The starting design is a 63-residue helical minibinder that rests its first and third helices against a largely helical patch of its target, a NIPSNAP protein from Alphaproteobacteria.

Target sequence, possibly a single domain of the protein: MSGYVYLAHLSIPRDMEDAFNALYDSGYVPNLLQVPGVRACRRFKLEWSDSEMPEYLAFYEVDSPDVPKSAAWKEASVRCGWAEKIRPHLTTRRHGLFRELSQAESEAASAIPPGT

Starting binder sequence: QSIEERRAELERQLVAMMAEFEVPPKQARRRKRELVGKIYAGEITSFDQLLKMLLAAMEADAQ

The predicted pose of the binder on its target:
């Protein structure tokens, strides 16, 4: 079974951070967690980087690459007012969908052979 | 909230959703004209109705 992660890397001005985090946690994430195929979401703030990197990361575990493009995702994403209240103030928005590379096949292949 | 205030709010919400959904510019201009017309004619009166119509328009434009 392959897993996928959908990443949103975001930056916003300092004076908007409280509103951004509040709406994300109270409305945006809870709404997205109800979308079919969204398994989990965790959010992170950058502690350090060796290059330019947006300060905020939203990390979604999703069932397929199509989940973030679905009508259900689009509908849920706008119900908390994000598109009006937060999106216009974002200074960086980068999104990516990643397929988890299978470790089970590699680990199985490297398993110790049964006794000789 | 007055009818005028609600219609202006629906128009702002439409523009914000089209930006969030990254609607291509030519499609966005055409659909904005159409849907704003329906808002001010009283044919669209709620966020849910507007959202459903926008999603349907986007699906049709993807054909």
């Amino acid at each position: 079974m392959s897993g996928y992660v959908y990443l949103a890397h975001l930056s916003i001005p300092r004076d908007m951070e409280d509103a951004f985090n509040a709406l994300y946690d109270s409305g945006y994430v809870p709404n997205l967690l109800q979308v079919p195929g969204v398994r989990a979401c965790r959010r992170f703030k950058l502690e350090w980087s060796d290059s330019e990197m947006p300060e905020y990361l939203a990390f979604y575990e999703v069932d397929s690459p199509d989940v973030p493009k679905s009508a259900a995702w689009k509908e849920a994403s706008v119900r908390c007012g994000w598109a009006e209240k937060i999106r216009p103030h974002l200074t960086t928005r980068r999104h990516g969908l990643f397929r988890e590379l299978s470790q089970a096949e590699s680990e199985a292949a490297s398993a110790i052979p049964p006794g000789t | 909230q007055s009818i005028e205030e609600r219609r202006a709010e629906l128009e702002r919400q439409l523009v914000a959703m089209m930006a969030e959904f990254e609607v291509p510019p030519k499609q966005a201009r055409r659909r904005k004209r159409e849907l704003v017309g329906k808002i001010y004619a009283g044919e669209i009166t709620s966020f849910d109705q507007l959202l459903k119509m926008l999603l349907a328009a986007m699906e049709a434009d993807a054909q």

All structures and binding outcomes here are computed predictions, not assay results. Binder Met17, Phe21, Phe47 and Leu51 gather around target Val78, while binder Phe21, Leu55 and Met58 lie against target Lys74, and binder Ala16 meets target Ala83 and Glu84. Binder Glu20, Glu22 and Asp48 form salt bridges with target Arg87, Arg93 and Arg79, respectively. Each variant is made from, and compared with, the parent sequence, meaning the best design up to that point.

The binder carrying p.Phe47Arg is predicted to underperform the parent sequence in binding the target. Binder Phe47, in helix 3, covers part of target Val78, and the arginine variant cannot be placed reliably. Losing an aromatic ring from this nonpolar cluster may be the cost in this background. The substitution is dropped.

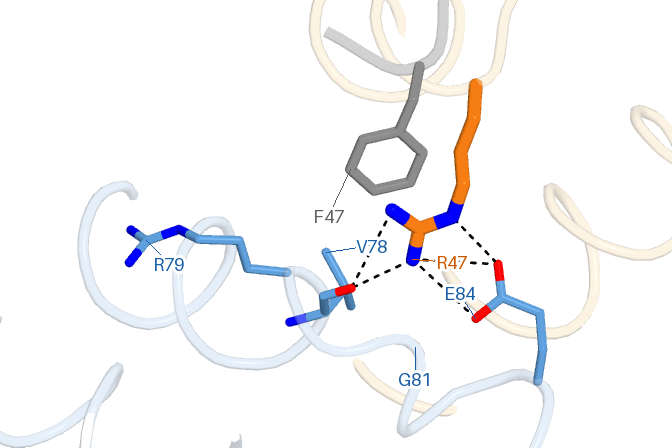
Binder p.Phe47Arg, with the old side chain in gray, the new one in orange, and target Val78, Arg79, Gly81 and Glu84 in blue. Each close-up shows one of several predicted models, with close polar atoms joined by dashes; a bond that most other predictions lack is treated as absent in the text.

According to the prediction, the p.Leu55Phe variant binds far worse than the parent sequence. Binder Leu55, also in helix 3, lies along target Lys74. No dependable binding mode emerges with phenylalanine, whose larger, rigid ring may not fit the same space. Leucine stays.

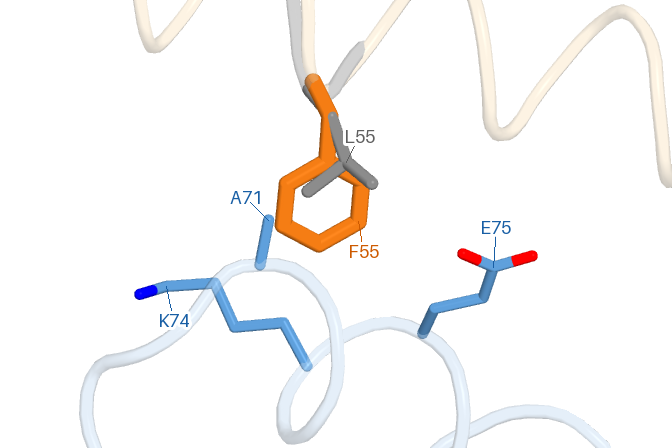
Binder p.Leu55Phe, overlaid on the parent's pose, with target Ala71, Lys74 and Glu75.

With p.Glu20Asp, the modelled interaction is severely undermined. Binder Glu20, in helix 1, touches target Ala83 and pairs with target Arg87. Aspartate keeps the charge but is one methylene shorter and may fall short of these partners, although the variant's placement is too uncertain to confirm this. The parent sequence is unchanged.

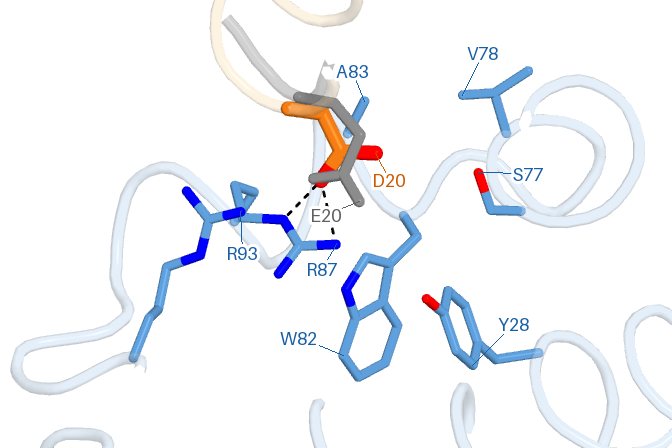
Binder p.Glu20Asp among target residues including Trp82, Ala83, Arg87 and Arg93.

For p.Met17Phe, p.Glu20Asp and p.Phe47Arg together, predicted affinity goes up. In helix 1, binder Phe17 keeps methionine's contact with target Val78 and extends to Ala83. Binder Asp20 lies against target Ala83 and Arg87, and its salt bridge shifts to target Arg93, with which it also makes a backbone hydrogen bond. Binder Arg47 hydrogen-bonds to the backbone of target Val78 and pairs with target Glu84. Elsewhere, binder Leu55 gains contact with target Glu75, and binder Ala19 loses a backbone hydrogen bond to target Arg87.

Two of these substitutions are unfavorable alone, so their effects depend on context. One reading is that the new ring at position 17 replaces the nonpolar cover lost at position 47, freeing arginine to make polar contacts, but no single change can be credited. All three enter the parent sequence.

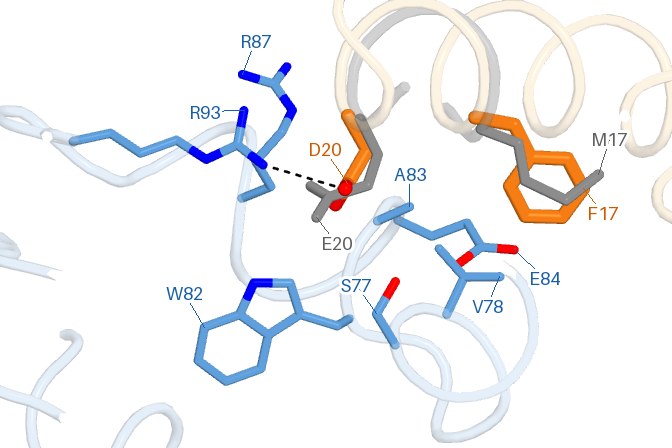
Binder p.Glu20Asp and p.Met17Phe with target residues including Val78, Ala83, Arg87 and Arg93.

Modelling p.Phe17Ile, p.Phe21Leu and p.Glu22Asn together suggests much poorer binding. The binder gives up both rings beside target Val78, along with the loop charge that pairs with target Arg93, and no credible complex results. Any of these losses could be responsible, and none of the substitutions is kept.

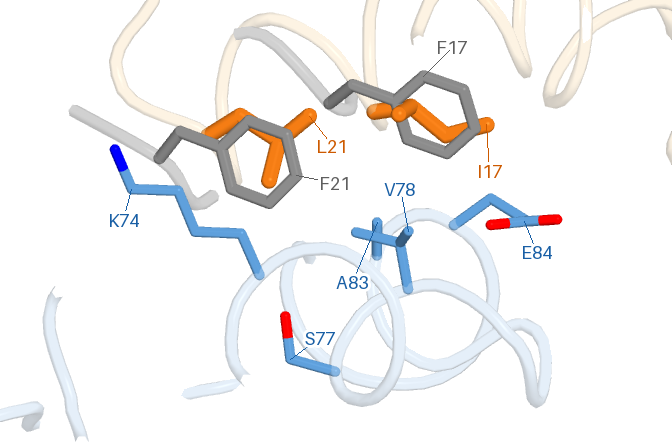
Binder p.Phe21Leu and p.Phe17Ile with target Lys74, Ser77, Val78, Ala83 and Glu84.

The binder carrying p.Phe21Arg falls far short of the parent sequence in predicted binding. Binder Phe21, in helix 1, spans target Lys74 and Val78. The variant's position is unresolved, but a positive charge between a lysine and a nonpolar valine is plausibly unfavorable. Phenylalanine is retained.

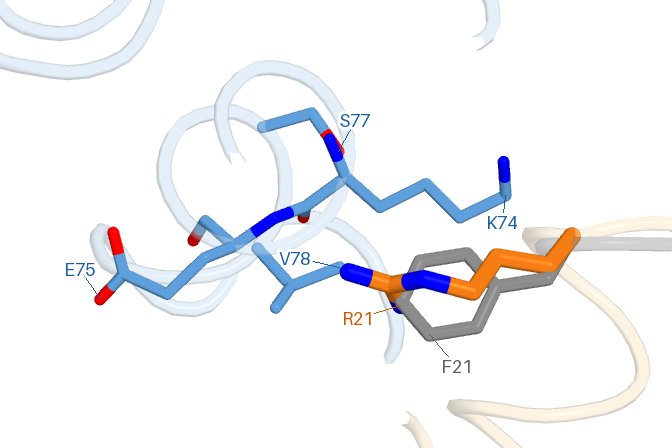
Binder p.Phe21Arg, overlaid on the parent's pose, with target Lys74, Glu75, Ser77 and Val78.

The prediction has the p.Leu51Ile variant binding far worse than the parent sequence. Binder Leu51, in helix 3, touches target Glu75 and Val78, whereas isoleucine reaches only Val78. Branching nearer the backbone probably suits this site less well. New contacts from binder Phe17 to target Glu84 and binder Asp20 to target Arg87 do not compensate, and leucine stays.

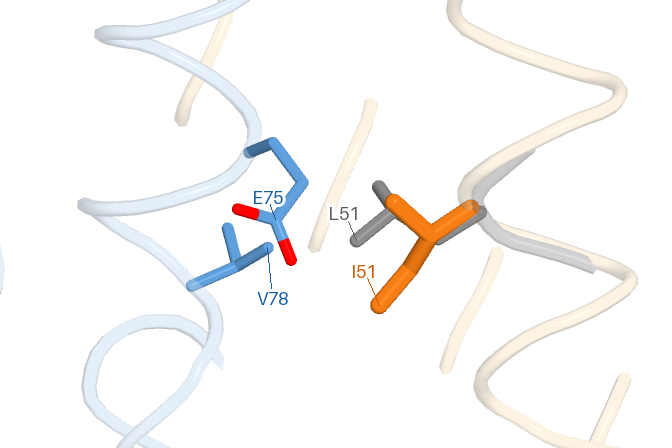
Binder p.Leu51Ile beside target Glu75 and Val78.

Owing to p.Met58Tyr, the computed interaction is greatly weakened. Binder Met58, in helix 3, rests against target Lys74, and the tyrosine variant has no well-defined docking. A flexible methionine may follow the lysine side chain in a way that a bulky ring cannot. The substitution is discarded.

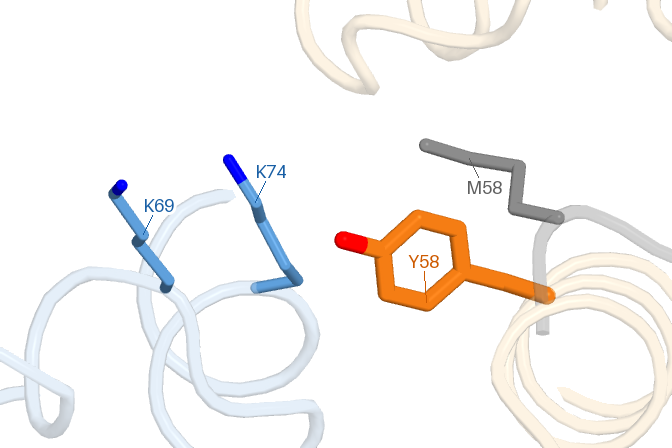
Binder p.Met58Tyr beside target Lys69 and Lys74.

For p.Ala19Leu, p.Asp20Glu and p.Leu51Phe together, predicted affinity goes down. Binder Leu19 meets target Arg87, which alanine only grazes, binder Glu20 pairs with both target Arg87 and Arg93, and binder Phe51 adds contact with target Lys74. However, binder Leu55 leaves target Lys74 and Glu75 for Ala71. The ring at position 51 may displace its neighbor, though the three effects cannot be separated. The parent sequence stands.

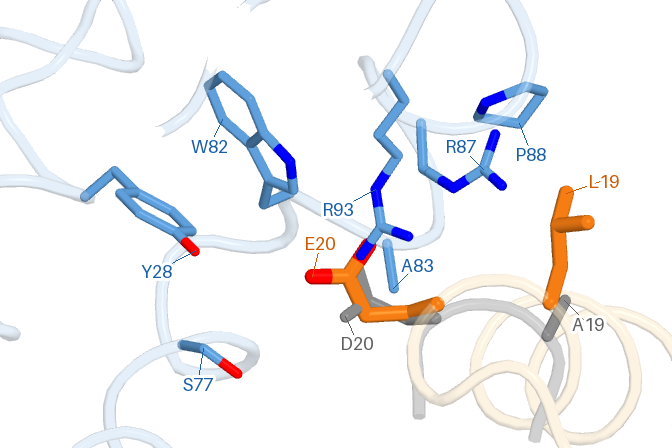
Binder p.Asp20Glu and p.Ala19Leu with target residues including Ala83, Arg87, Pro88 and Arg93.

Modelling p.Ala16Ser suggests much poorer binding. Binder Ala16, in helix 1, fits against target Ala83 and Glu84, and serine keeps only the Ala83 contact. The penalty may reflect partial burial of a hydroxyl group or serine's lower preference for helices. Alanine is retained.

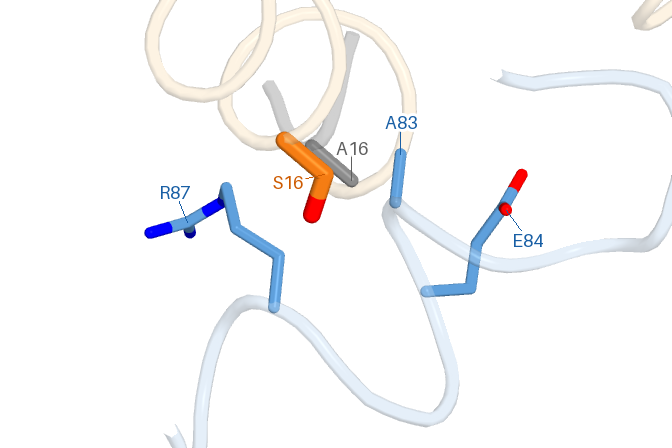
Binder p.Ala16Ser with target Ala83, Glu84 and Arg87.

The binder carrying p.Ala19Asp is predicted to outperform the parent sequence. Binder Ala19, in helix 1, only skims target Arg87 and Arg93, whereas aspartate forms a salt bridge with Arg87. The gain probably comes from giving this arginine an acidic partner again, since binder Asp20 pairs with target Arg93 instead. The substitution is carried forward.

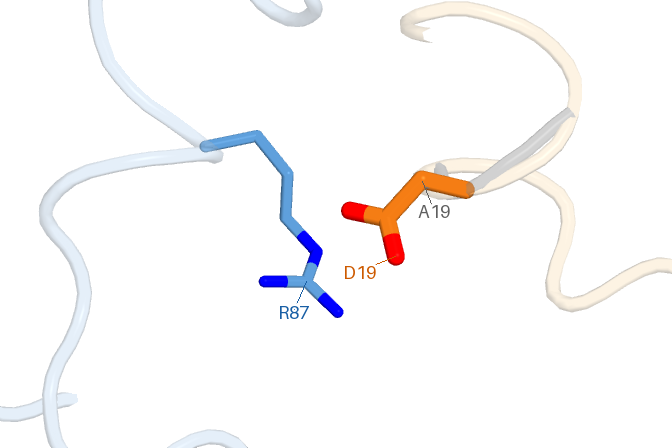
Binder p.Ala19Asp beside target Arg87.

According to the prediction, the p.Met58Glu variant binds far worse than the parent sequence. Glutamate replaces methionine's nonpolar contact with target Lys74 by a salt bridge, but binder Asp20 loses contact with target Arg87, and binder Glu22 loses its bridge to target Arg93. The new ion pair may shift the binder at the expense of these other contacts. Methionine stays.

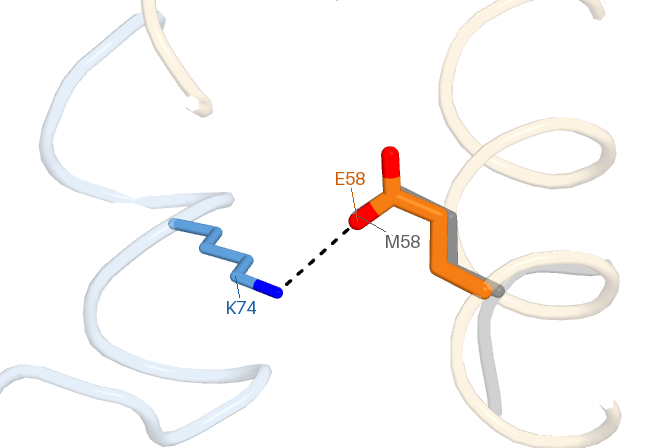
Binder p.Met58Glu beside target Lys74.

With p.Glu22Asp and p.Arg31Tyr, the modelled interaction is reinforced. The shorter acid at binder loop position 22 keeps the salt bridge to target Arg93, while binder Asp20 loses its own. Binder position 31, in helix 2, makes no lasting target contact as either residue. The contacts do not explain the gain, and neither change is tested alone. Both join the parent sequence.

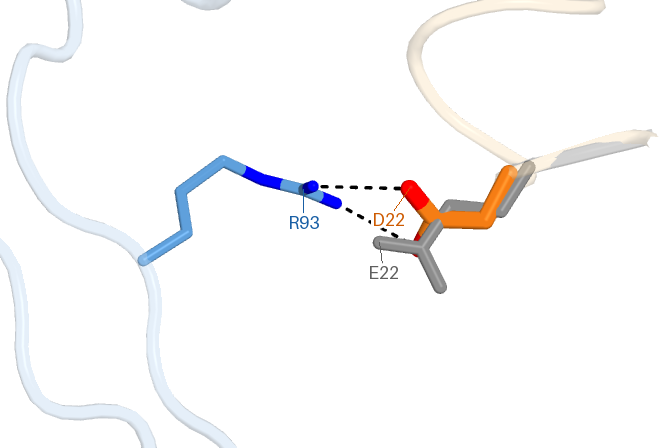
Binder p.Glu22Asp beside target Arg93.

For p.Ala16Val with p.Phe17Tyr, predicted affinity drops sharply. Both positions keep their partners, binder Tyr17 adds a hydrogen bond to target Glu84, and binder Asp20 gains bridges to target Arg87 and Arg93. Yet Glu84 loses its salt bridge with binder Arg47 and its contact with binder Gln13. The hydroxyl may compete for this glutamate, or valine may crowd it. Neither substitution is kept.

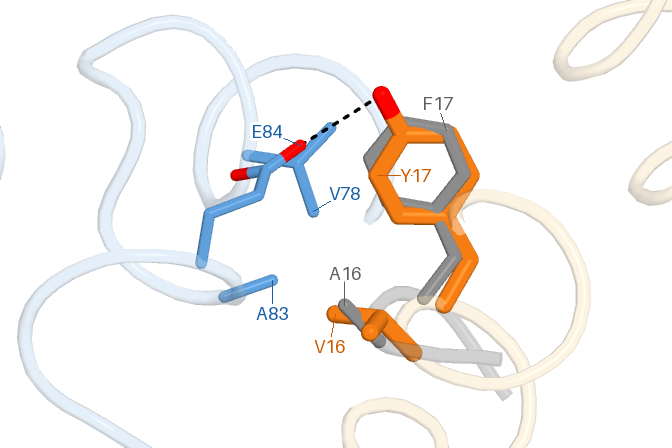
Binder p.Phe17Tyr and p.Ala16Val with target Val78, Ala83 and Glu84.

Modelling p.Asp19Trp, p.Asp20Arg and p.Arg47Phe together points to much poorer binding. The variant, which finds no trustworthy placement, lacks the charges that pair with target Arg87 and Glu84. Binder Arg20 would also bring positive charge near target Arg87 and Arg93, where repulsion is likely. The parent sequence is unchanged.

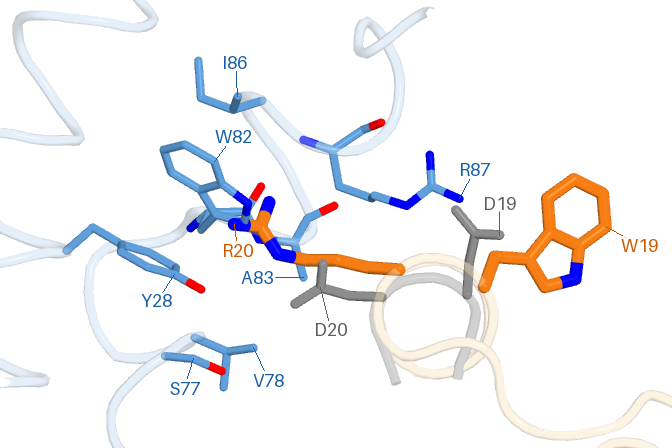
Binder p.Asp20Arg and p.Asp19Trp, overlaid on the parent's pose, with target residues including Trp82, Ala83, Ile86 and Arg87.

The binder carrying p.Ala16Thr and p.Phe17Met is expected to underperform the parent sequence by a wide margin. Its arrangement on the target is uncertain. Threonine may be too bulky or polar against target Ala83 and Glu84, and methionine leaves neither binder position 17 nor 47 with a ring beside target Val78. Both substitutions are dropped.

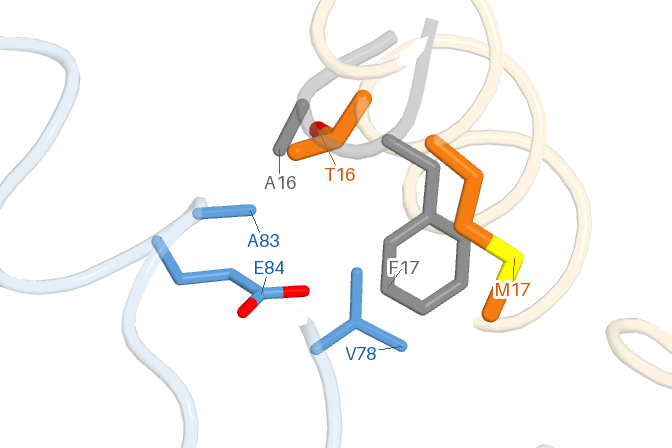
Binder p.Ala16Thr and p.Phe17Met with target Val78, Ala83 and Glu84.

The variant combining p.Asp20Gly, p.Phe21His and p.Arg47Met is predicted to bind far worse than the parent sequence. Without a reliable complex, the causes can only be inferred. Glycine removes the side chain lying against target Ala83 and Arg87 and may loosen binder helix 1, histidine offers target Val78 a more polar ring, and methionine cannot form a salt bridge with target Glu84. None is adopted.

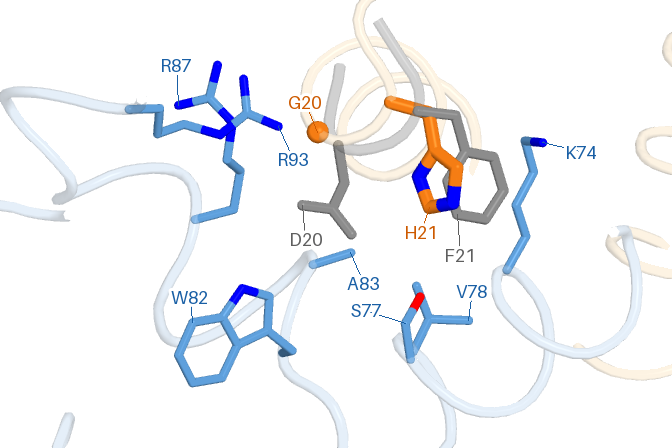
Binder p.Asp20Gly and p.Phe21His, overlaid on the parent's pose, with target residues including Lys74, Val78, Ala83, Arg87 and Arg93.

The best design overall carries p.Met17Phe, p.Ala19Asp, p.Glu20Asp, p.Glu22Asp, p.Arg31Tyr and p.Phe47Arg. It is predicted to bind far better than the starting design, and its interface is modelled with confidence.

Final binder sequence: QSIEERRAELERQLVAFMDDFDVPPKQARRYKRELVGKIYAGEITSRDQLLKMLLAAMEADAQ

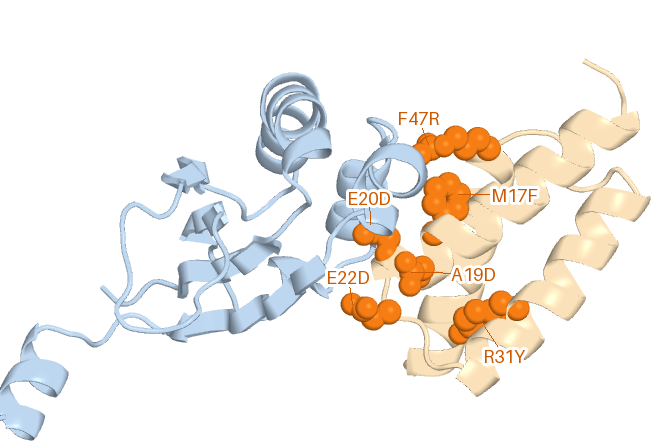
The whole final complex, with the target in pale blue, the binder in pale orange and the side chains that differ from the start as orange spheres.

Against this target, the predictions favor a closely fitted nonpolar core around target Val78, Ala83 and the side chains of Lys74 and Glu75. Binder helix 1 supplies a small alanine at position 16 and phenylalanines at 17 and 21, while helix 3 supplies leucines at 51 and 55 and methionine at 58. Beside this core, they favor complementary charges: binder Asp19 for target Arg87, binder Asp22 for target Arg93, binder Asp20 in contact with both arginines, and binder Arg47 for target Glu84. Binder Asp20 and Arg47 are favored when introduced together with Phe17, but not singly, so the three are best treated as a set. Binder Tyr31 accompanies Asp22 and has no established role of its own.

The predictions disfavor serine at binder position 16, arginine at 21, isoleucine at 51, and the aromatic replacements tried at 55 and 58. They also disfavor combinations that strip the acids facing the target's arginines or disturb the pairing of binder Arg47 with target Glu84. An added polar contact is not enough in itself: a new salt bridge improves predicted binding at binder position 19, where it replaces very little, but greatly worsens it at position 58, where existing contacts are given up.